Student: Which surface does the binder cover? The target is a nucleotidyltransferase family protein from Actinomycetota, and the design is a 74-residue minibinder.

Target: MRFLTDDFVEFIECCAARDVRFLIVGGYALAAHGYPRATKDLDVWLMIDPENAERVVRALDDFGMGSLGLTAEDFLDPDIVVQLGYPPTRIDLLTSISGVRFDECWSNRVLVDVGEMSVGFISAEDLISNKRAAGGRGTPSSTRVRSAKRPDG

Starting binder: MRVLVKGNYARQELRVGDREVVVNIEVDDDNGDVSYYFDDEEEEAAPVESLRVSAALDEDGDISQLAIKYRPLR

This is the structural model for those sequences.
Amino acid sequence: MRFLTDDFVEFIECCAARDVRFLIVGGYALAAHGYPRATKDLDVWLMIDPENAERVVRALDDFGMGSLGLTAEDFLDPDIVVQLGYPPTRIDLLTSISGVRFDECWSNRVLVDVGEMSVGFISAEDLISNKRAAGGRGTPSSTRVRSAKRPDG
Amino acid sequence: MRVLVKGNYARQELRVGDREVVVNIEVDDDNGDVSYYFDDEEEEAAPVESLRVSAALDEDGDISQLAIKYRPLR
């Protein structure tokens, strides 16, 4: 992946070294499928699983983030985001994304060379399904639920 | 990895559905306590749930690591 910074490659290496099961989604996945966009964030979709959650914590420790109080329990929570860092090296860890299931996307994943690794990316079809669901059809992570207080929209 | 931020203050965008909300984070450089507030929060209507901020300072008192866990409000 030619647009990934050294910090992003290092994080992915830490995850791979601990056998974390994850998929790259979001803007870098769009770019991998021929839709390049300016993007500041690496989006990493993590499988919810007790062993995987423990591997995530160990990968975070290897990456130098072990003192921030993140535990395996944090990665068993559905529908959460853990944002690490600050632009231009911001990483979002996600336990769910709209409209698709992890196990199906894992089976359909596309392997992309990142550094010296082959890394799983969400497939183009699954990414389209994710974007379609997020764009306004029963969107699970949408903020439309309660407070219409966002001033302007 | 480390957060490249000058000072004990960070301004971060949190993604909530198809929107972004901005949280302002301050770390007390005397005792390390973390506090935060949202740009658009006319006060009690927090745009996210279960927000937890963890930060570390380097020896110059600048934020060197930052993690934010949250659940987007539905």
């Amino acid at each position: 992946m030619r647009f990934l910074t050294d910090d992003f490659v290092e994080f992915i290496e830490c995850c791979a070294a601990r056998d974390v099961r994850f998929l790259i989604v979001g803007g870098y996945a769009l770019a991998a499928h021929g839709y390049p966009r300016a993007t500041k964030d690496l989006d990493v979709w993590l499988m919810i699983d007790p062993e995987n959650a423990e591997r995530v914590v160990r990968a975070l420790d290897d990456f130098g983030m072990g003192s921030l109080g993140l535990t395996a329990e944090d990665f068993l929570d559905p529908d959460i985001v853990v944002q690490l860092g600050y632009p231009p090296t911001r990483i979002d860890l996600l336990t769910s994304i709209s409209g698709v299931r992890f196990d199906e996307c894992w089976s359909n994943r596309v392997l992309v060379d990142v550094g010296e690794m082959s890394v799983g990316f969400i497939s183009a079809e699954d990414l389209i399904s994710n974007k379609r669901a997020a764009g306004g059809r029963g969107t699970p992570s949408s903020t439309r639920v309660r407070s219409a207080k966002r001033p302007d929209g | 990895m480390r957060v490249l931020v000058k000072g004990n203050y960070a301004r971060q965008e949190l993604r909530v559905g198809d929107r972004e909300v901005v949280v302002n984070i301050e770390v007390d450089d005397d005792n390390g306590d973390v506090s935060y507030y949202f740009d658009d929060e006319e006060e009690e209507a927090a745009p996210v749930e279960s927000l937890r901020v963890s930060a570390a300072l380097d020896e110059d008192g600048d934020i060197s690591q930052l993690a934010i866990k949250y659940r987007p409000l539905r």

Tutor: It covers an exposed strand edge, the target's Val81 to Leu84, and the neighboring loops. The binder's fifth strand pairs with that edge through backbone hydrogen bonds. Around it, the target offers nonpolar side chains such as Leu68 and Tyr86, and acidic ones such as Asp43, Asp74, Asp77 and Asp92. All structures here are computed, and each mutant's effect is inferred from a predicted interface rather than measured.

Student: With the starting binder as the reference, what do Glu13Leu and Tyr70Arg do?

Tutor: The mutant is predicted to bind far more weakly, with no reliable placement. In the reference, Glu13 in the first strand hydrogen-bonds through its backbone to the target's Gln83 and Arg90, while Tyr70 in the fifth pairs with and rests against target Val81. Arginine may cover that valine poorly, but either mutation could be responsible.

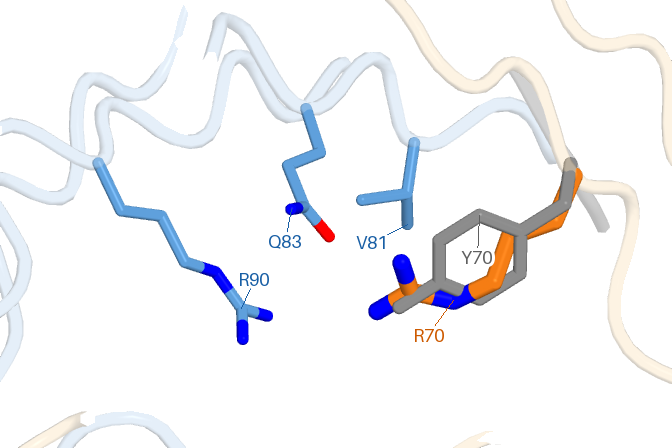
Tyr70Arg near target Val81, Gln83 and Arg90, with the old side chain gray, the new one orange and target residues blue. Dashes in these pictures mark polar contacts in a single prediction; some don't hold up in repeat predictions, and the text doesn't count them.

Student: What about Val16Ala with Ile68Gln?

Tutor: The modelled interface deteriorates severely, and no dependable complex emerges. Val16, in the first strand, has no regular target contact, whereas Ile68 in the fifth pairs its backbone with target Gln83. Both are β-branched residues that favor strands, so replacing them may loosen the binder's sheet.

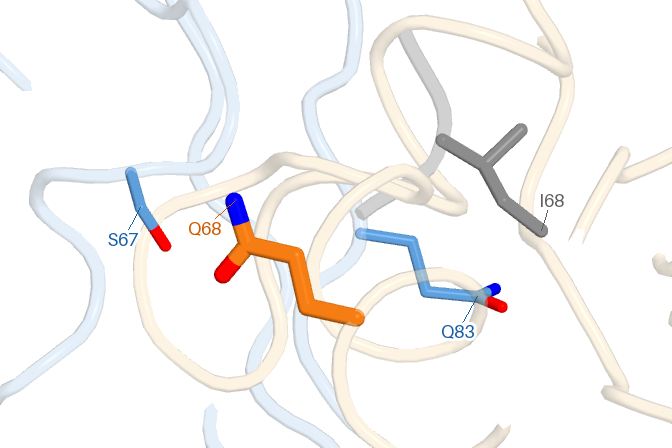
Ile68Gln overlaid on the reference pose, with target Ser67 and Gln83.

Student: And Arg15Glu, Leu66Phe and Arg74Phe together?

Tutor: That is a poorer predicted binder. Arg15, in the first strand, forms salt bridges with the target's Asp41, Asp43 and Asp92. Glutamate gives these up and pairs with target Arg144 as the binder moves. Phe66 keeps the fifth strand's backbone bond to target Gly85, and terminal Phe74 only grazes target Pro140. Reversing the charge beside an acidic cluster is the likeliest cost.

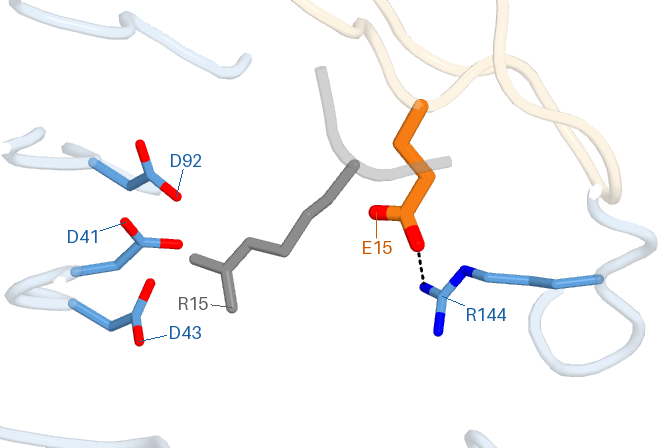
Arg15Glu with target Asp41, Asp43, Asp92 and Arg144.

Student: How do Leu14Phe, Ala67Val and Ile68Leu fare?

Tutor: Predicted binding is much weaker. In the fifth strand, Val67 presses against the target's Leu68, Leu70 and Leu84, which alanine only brushes, and Leu68 of the binder keeps the backbone pairing with target Gln83. Phe14, in the first strand, loses a faint touch on that glutamine. Elsewhere, binder Arg52 loses its salt bridge to target Asp74, and Glu13 and Arg71 lose hydrogen bonds. The added bulk may push the partners out of alignment.

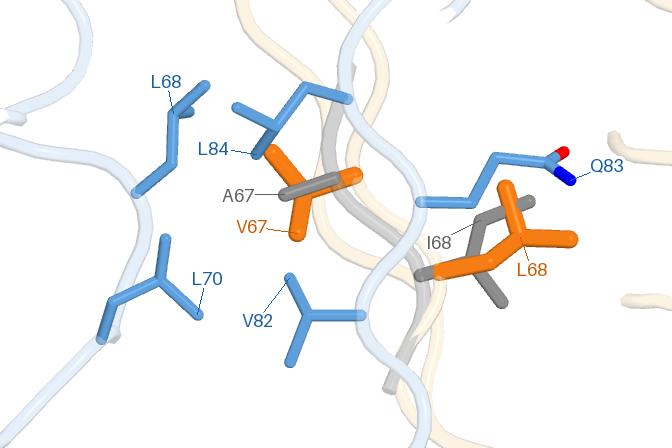
Ala67Val and Ile68Leu with target Leu68, Leu70, Val82, Gln83 and Leu84.

Student: What happens with Arg19His, Glu42Asp and Ala67Pro?

Tutor: The modelled interface deteriorates drastically, leaving no trustworthy pose. Arg19 in the second strand and Glu42 in the helix make no lasting target contact. Ala67 lies within the pairing strand, where proline, with its constrained backbone and missing amide hydrogen, is the natural suspect.

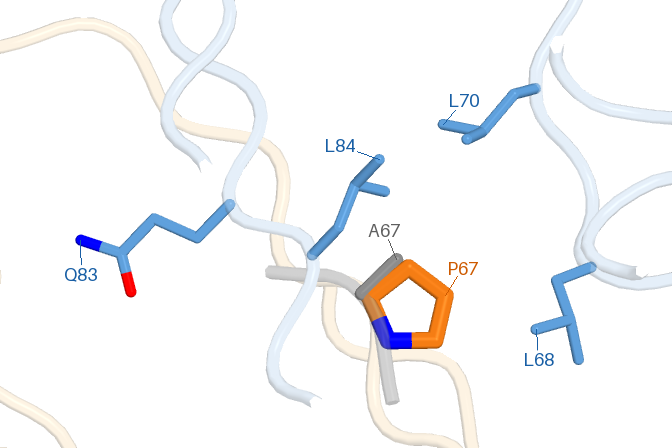
Ala67Pro with target Leu68, Leu70, Gln83 and Leu84.

Student: Suppose we take Gln12Phe and Arg71Tyr.

Tutor: This mutant is expected to bind more weakly. In the first strand, Gln12 hydrogen-bonds to the target's Gln83 and Gly85, while phenylalanine can only lie against that stretch. In the tail, Tyr71 still hydrogen-bonds to target Asp77, but lacks arginine's salt bridge and its bond to the backbone of target Pro78. Both mutations trade polar interactions for ring contact, apparently at a loss.

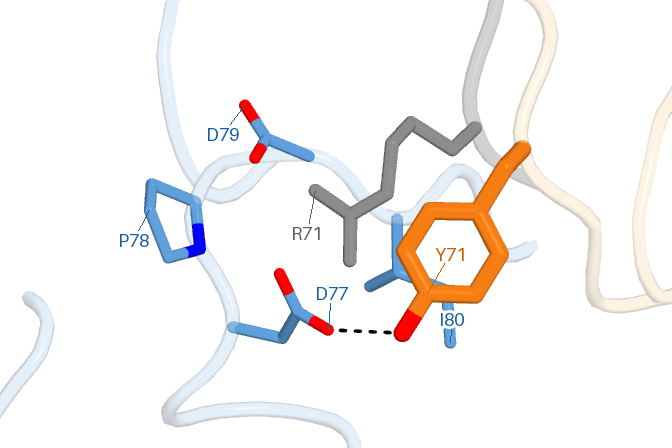
Arg71Tyr with target Asp77, Pro78, Asp79 and Ile80.

Student: What comes of Arg11Lys with Ala56Val?

Tutor: The modelled interface improves, and this mutant becomes the reference. In the fourth strand, Ala56 hardly reaches target Leu68, whereas valine sits against both Ser67 and Leu68 of that loop. Lys11, in the first strand, loses a faint contact with target Tyr86. Better nonpolar filling at position 56 is the more plausible explanation.

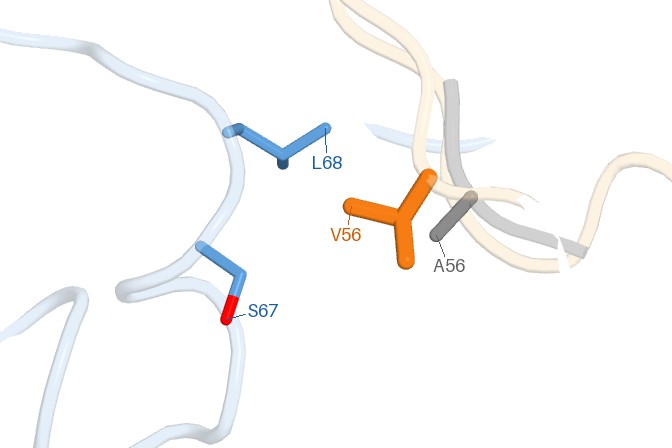
Ala56Val with target Ser67 and Leu68.

Student: From there, what do Gln12Ala and Val56Thr do?

Tutor: They give a poorer predicted binder. Threonine resembles valine in shape but replaces a methyl with a hydroxyl, and it only skims the target's Ser67 and Leu68. That fits a nonpolar preference. However, Ala12 also loses glutamine's light contacts with target Gly85 to Pro87, so the cost may be shared.

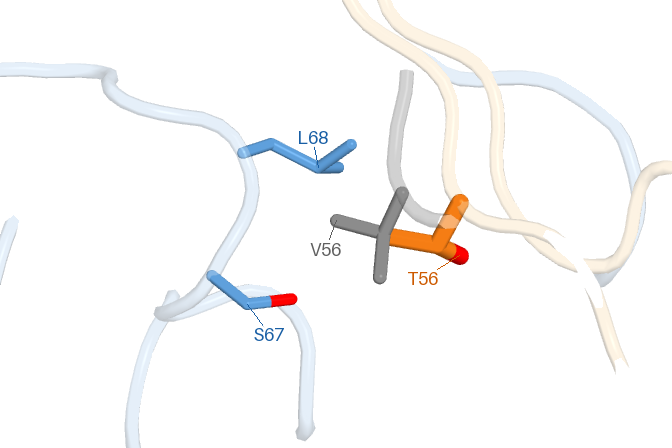
Val56Thr with target Ser67 and Leu68.

Student: How about Lys11Arg with Arg19Glu?

Tutor: The pair is predicted to bind more tightly and is carried forward as the reference. Position 11 returns to arginine without a settled target contact. Glu19 now lies against target Pro140, where arginine had no regular partner. No new salt bridge appears, so the contacts explain little of the gain.

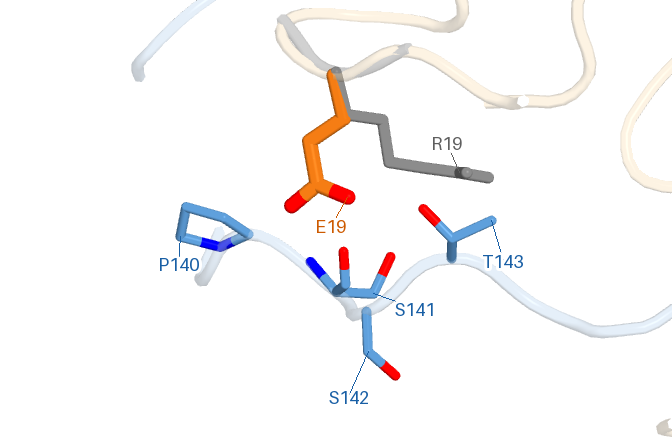
Arg19Glu near target Pro140 to Thr143, with the earlier binder overlaid on the new pose.

Student: And Glu19Gln with Ala46Glu?

Tutor: The modelled interface deteriorates sharply. Gln19 loses the contact with target Pro140, and Glu46, in the helix, just brushes the target's Thr143 and Val145. The binder also moves, and its Val3 and Val5 leave target Pro87 and Tyr86. Losing that nonpolar cover may matter, though I cannot say which mutation causes it.

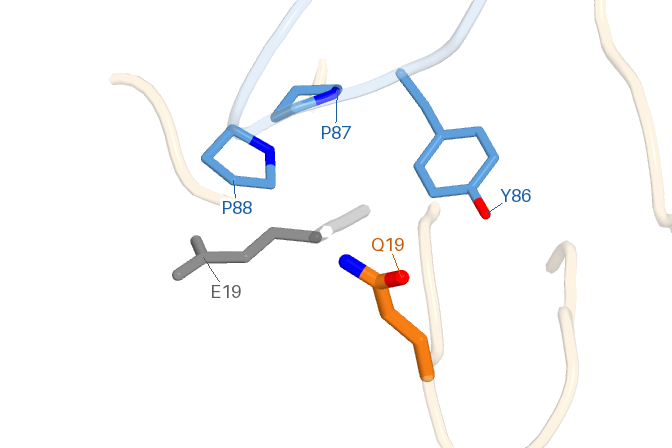
Glu19Gln and target Tyr86, Pro87 and Pro88, with the earlier binder overlaid on the new pose.

Student: What is the result of Ala10Val, Asp33Glu and Leu51Pro?

Tutor: A far poorer predicted binder. These positions, in the first strand, third strand and a loop, have no stable target contact before or after. Yet the binder's Arg52 and Lys69 lose salt bridges to target Asp74 and Asp77, respectively. The effect seems indirect, perhaps through the binder's shape.

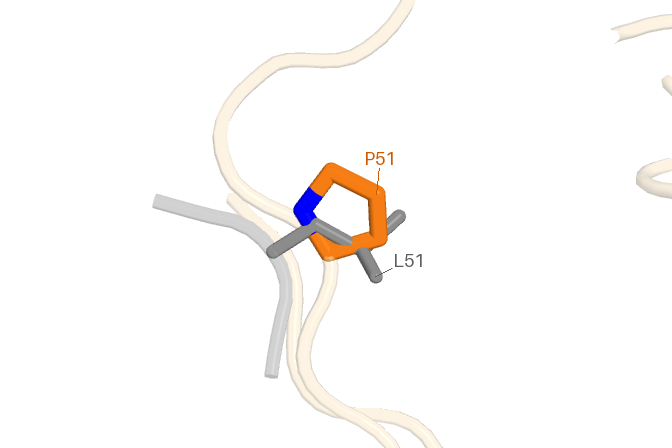
Leu51Pro, with no target residue close enough to be drawn.

Student: What about Gln65Pro, Leu66Tyr and Ala67Ser?

Tutor: Predicted binding is far weaker, and the binder finds no credible position. All sit in the fifth strand. In the reference, Gln65 hydrogen-bonds to target Gly64 and lies against its Met65 and Leu68; Leu66 pairs with target Gly85; and Ala67 meets target Leu68. Proline could distort the strand, and serine is less suited to a leucine neighbor, but their effects are not separated.

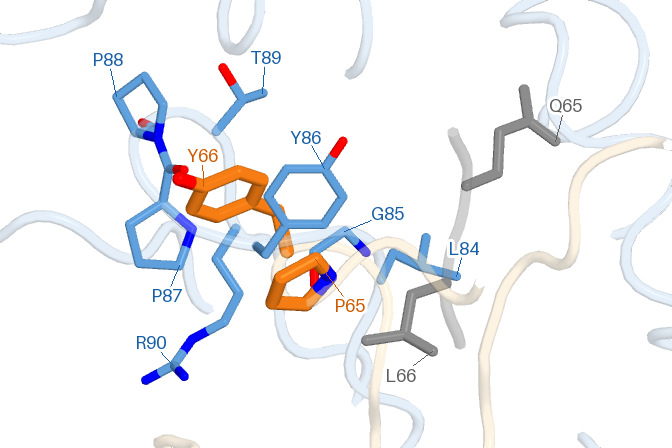
Leu66Tyr and Gln65Pro overlaid on the reference pose, with target Leu84 to Arg90.

Student: How does Ala46Leu do alongside Ser54Ala?

Tutor: The mutant is predicted to bind much more weakly, again without a convincing complex. Ser54, in the fourth strand, touches target Leu68 and hydrogen-bonds to its backbone, a bond alanine's side chain cannot make. Ala46 has no regular target contact, but both mutants enlarging it fare badly, so it remains a suspect too.

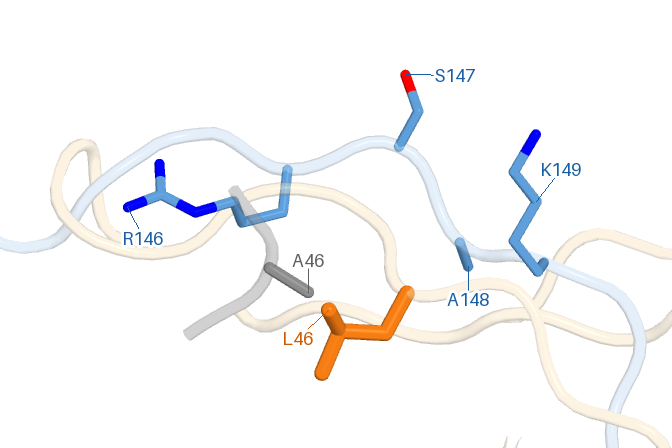
Ala46Leu overlaid on the reference pose, with target Arg146 to Lys149.

Student: What do Glu20Ser and Tyr36Glu bring?

Tutor: A large deterioration in the modelled interface. Position 20, in the second strand, stays out of contact. Tyr36, in the third, grazes the target's Ala148 to Arg150, while glutamate forms a salt bridge with target Lys40. Meanwhile, binder Glu13 loses its backbone bonds to target Gln83 and Arg90. The new ion pair apparently cannot make up for the rearrangement.

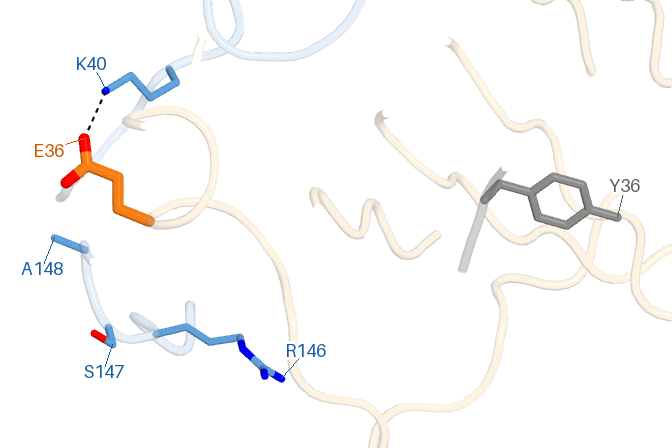
Tyr36Glu near target Lys40 and Arg146 to Ala148, with the earlier binder overlaid on the new pose.

Student: And Val3Leu with Glu19Arg?

Tutor: Predicted binding is about the same, so the reference stays. In the N-terminal loop, Leu3 touches target Pro87 more lightly than valine does, and Arg19 only skims target Pro140. Unless the mutations offset each other, a negative charge at position 19 is not essential.

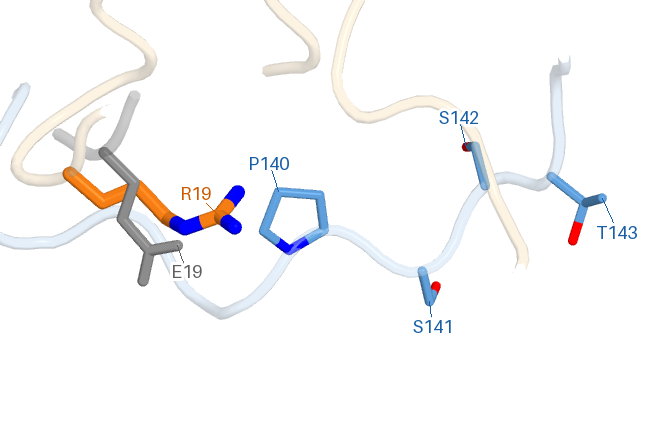
Glu19Arg with target Pro140 to Thr143.

Student: What happens with Val3Phe, Asp29Pro and Pro47Leu?

Tutor: This is a better predicted binder, and it becomes the reference. Where Val3 meets target Pro87, phenylalanine lies against the target's Gly85 and Tyr86. Binder Gln12 regains hydrogen bonds to target Gln83 and Gly85, although Val56 slips off target Leu68. A ring suits the flat surface of a glycine and a tyrosine. Still, Pro29 in a loop and Leu47 in the helix, neither contacting the target, could help through the fold.

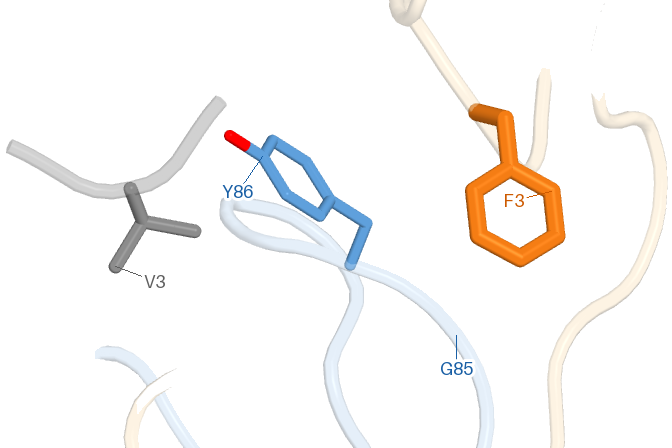
Val3Phe near target Gly85 and Tyr86, with the earlier binder overlaid on the new pose.

Student: How about Asp30Glu, Asn31Thr and Leu51Pro?

Tutor: The modelled interface is essentially no better or worse, and the reference is kept. Of these loop positions, only 51 gains any contact, faintly, with the target's Ser147 and Ala148. Binder Val5 trades target Tyr86 for Pro87. Since Leu51Pro is tolerated here, it may not explain the earlier loss with Ala10Val and Asp33Glu.

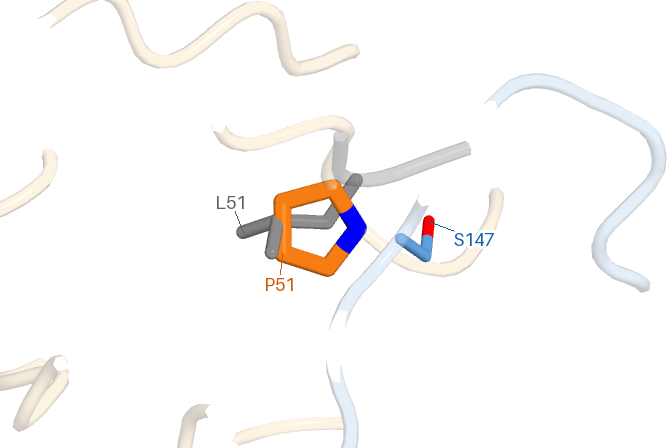
Leu51Pro near target Ser147, with the earlier binder overlaid on the new pose.

Student: What do Arg52Glu and Val56Ala do?

Tutor: The mutant is expected to bind far more weakly. In the fourth strand, Glu52 loses arginine's salt bridge to target Asp74, and Ala56 gives up the contact with target Ser67. Binder Lys69 also loses its salt bridge to target Asp77. An acid facing this acidic patch probably hurts, with the smaller side chain at 56 perhaps adding to the cost.

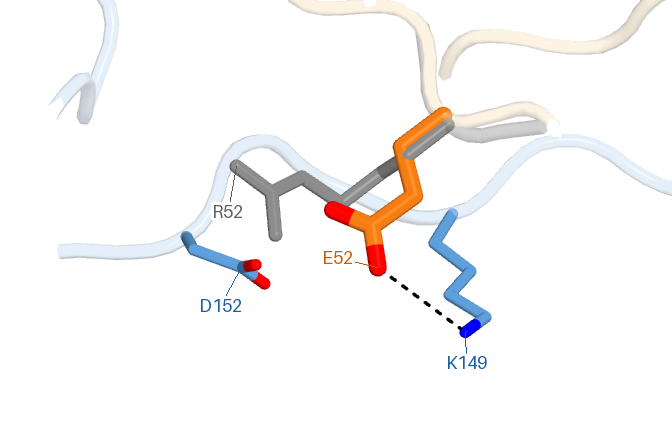
Arg52Glu and target Lys149 and Asp152, with the earlier binder overlaid on the new pose.

Student: Which design is best overall?

Tutor: The reference carrying Val3Phe, Arg19Glu, Asp29Pro, Pro47Leu and Ala56Val. It is predicted to bind far more tightly than the start, with a confidently modelled interface.

Final binder: MRFLVKGNYARQELRVGDEEVVVNIEVDPDNGDVSYYFDDEEEEAALVESLRVSAVLDEDGDISQLAIKYRPLR

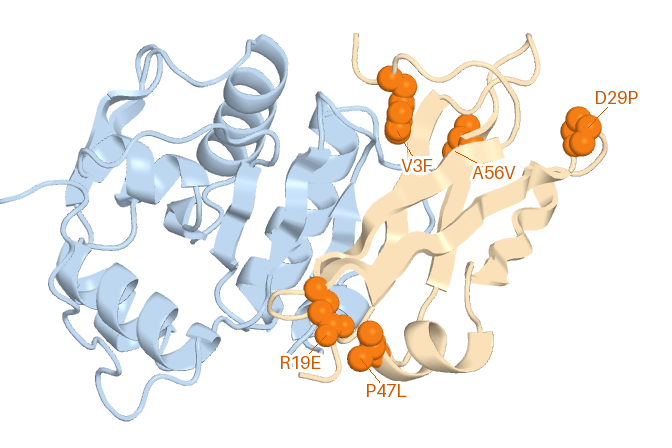
The final complex, with the target pale blue, the binder pale orange and side chains that differ from the start as orange spheres.

Student: So what does this target want from a binder?

Tutor: The predictions favor an intact edge strand, with binder Leu66, Ile68 and Tyr70 pairing with target Gly85, Gln83 and Val81, and a small alanine at 67. They favor positive side chains facing the target's acids: Arg15 toward Asp43 and Asp92, Arg52 toward Asp74, and Lys69 and Arg71 around Asp77. The binder's Gln12, Ser54 and Gln65 supply hydrogen bonds, while its valine at 56 and aromatic ring at 3 cover the target's Ser67 and its Gly85–Tyr86 loop.

The predictions disfavor proline or extra bulk in the middle of the pairing strand, proline at its start, acids at 15 or 52, and trading polar contacts for rings at 12 and 71. Because every mutant combines mutations, each of these preferences remains an inference.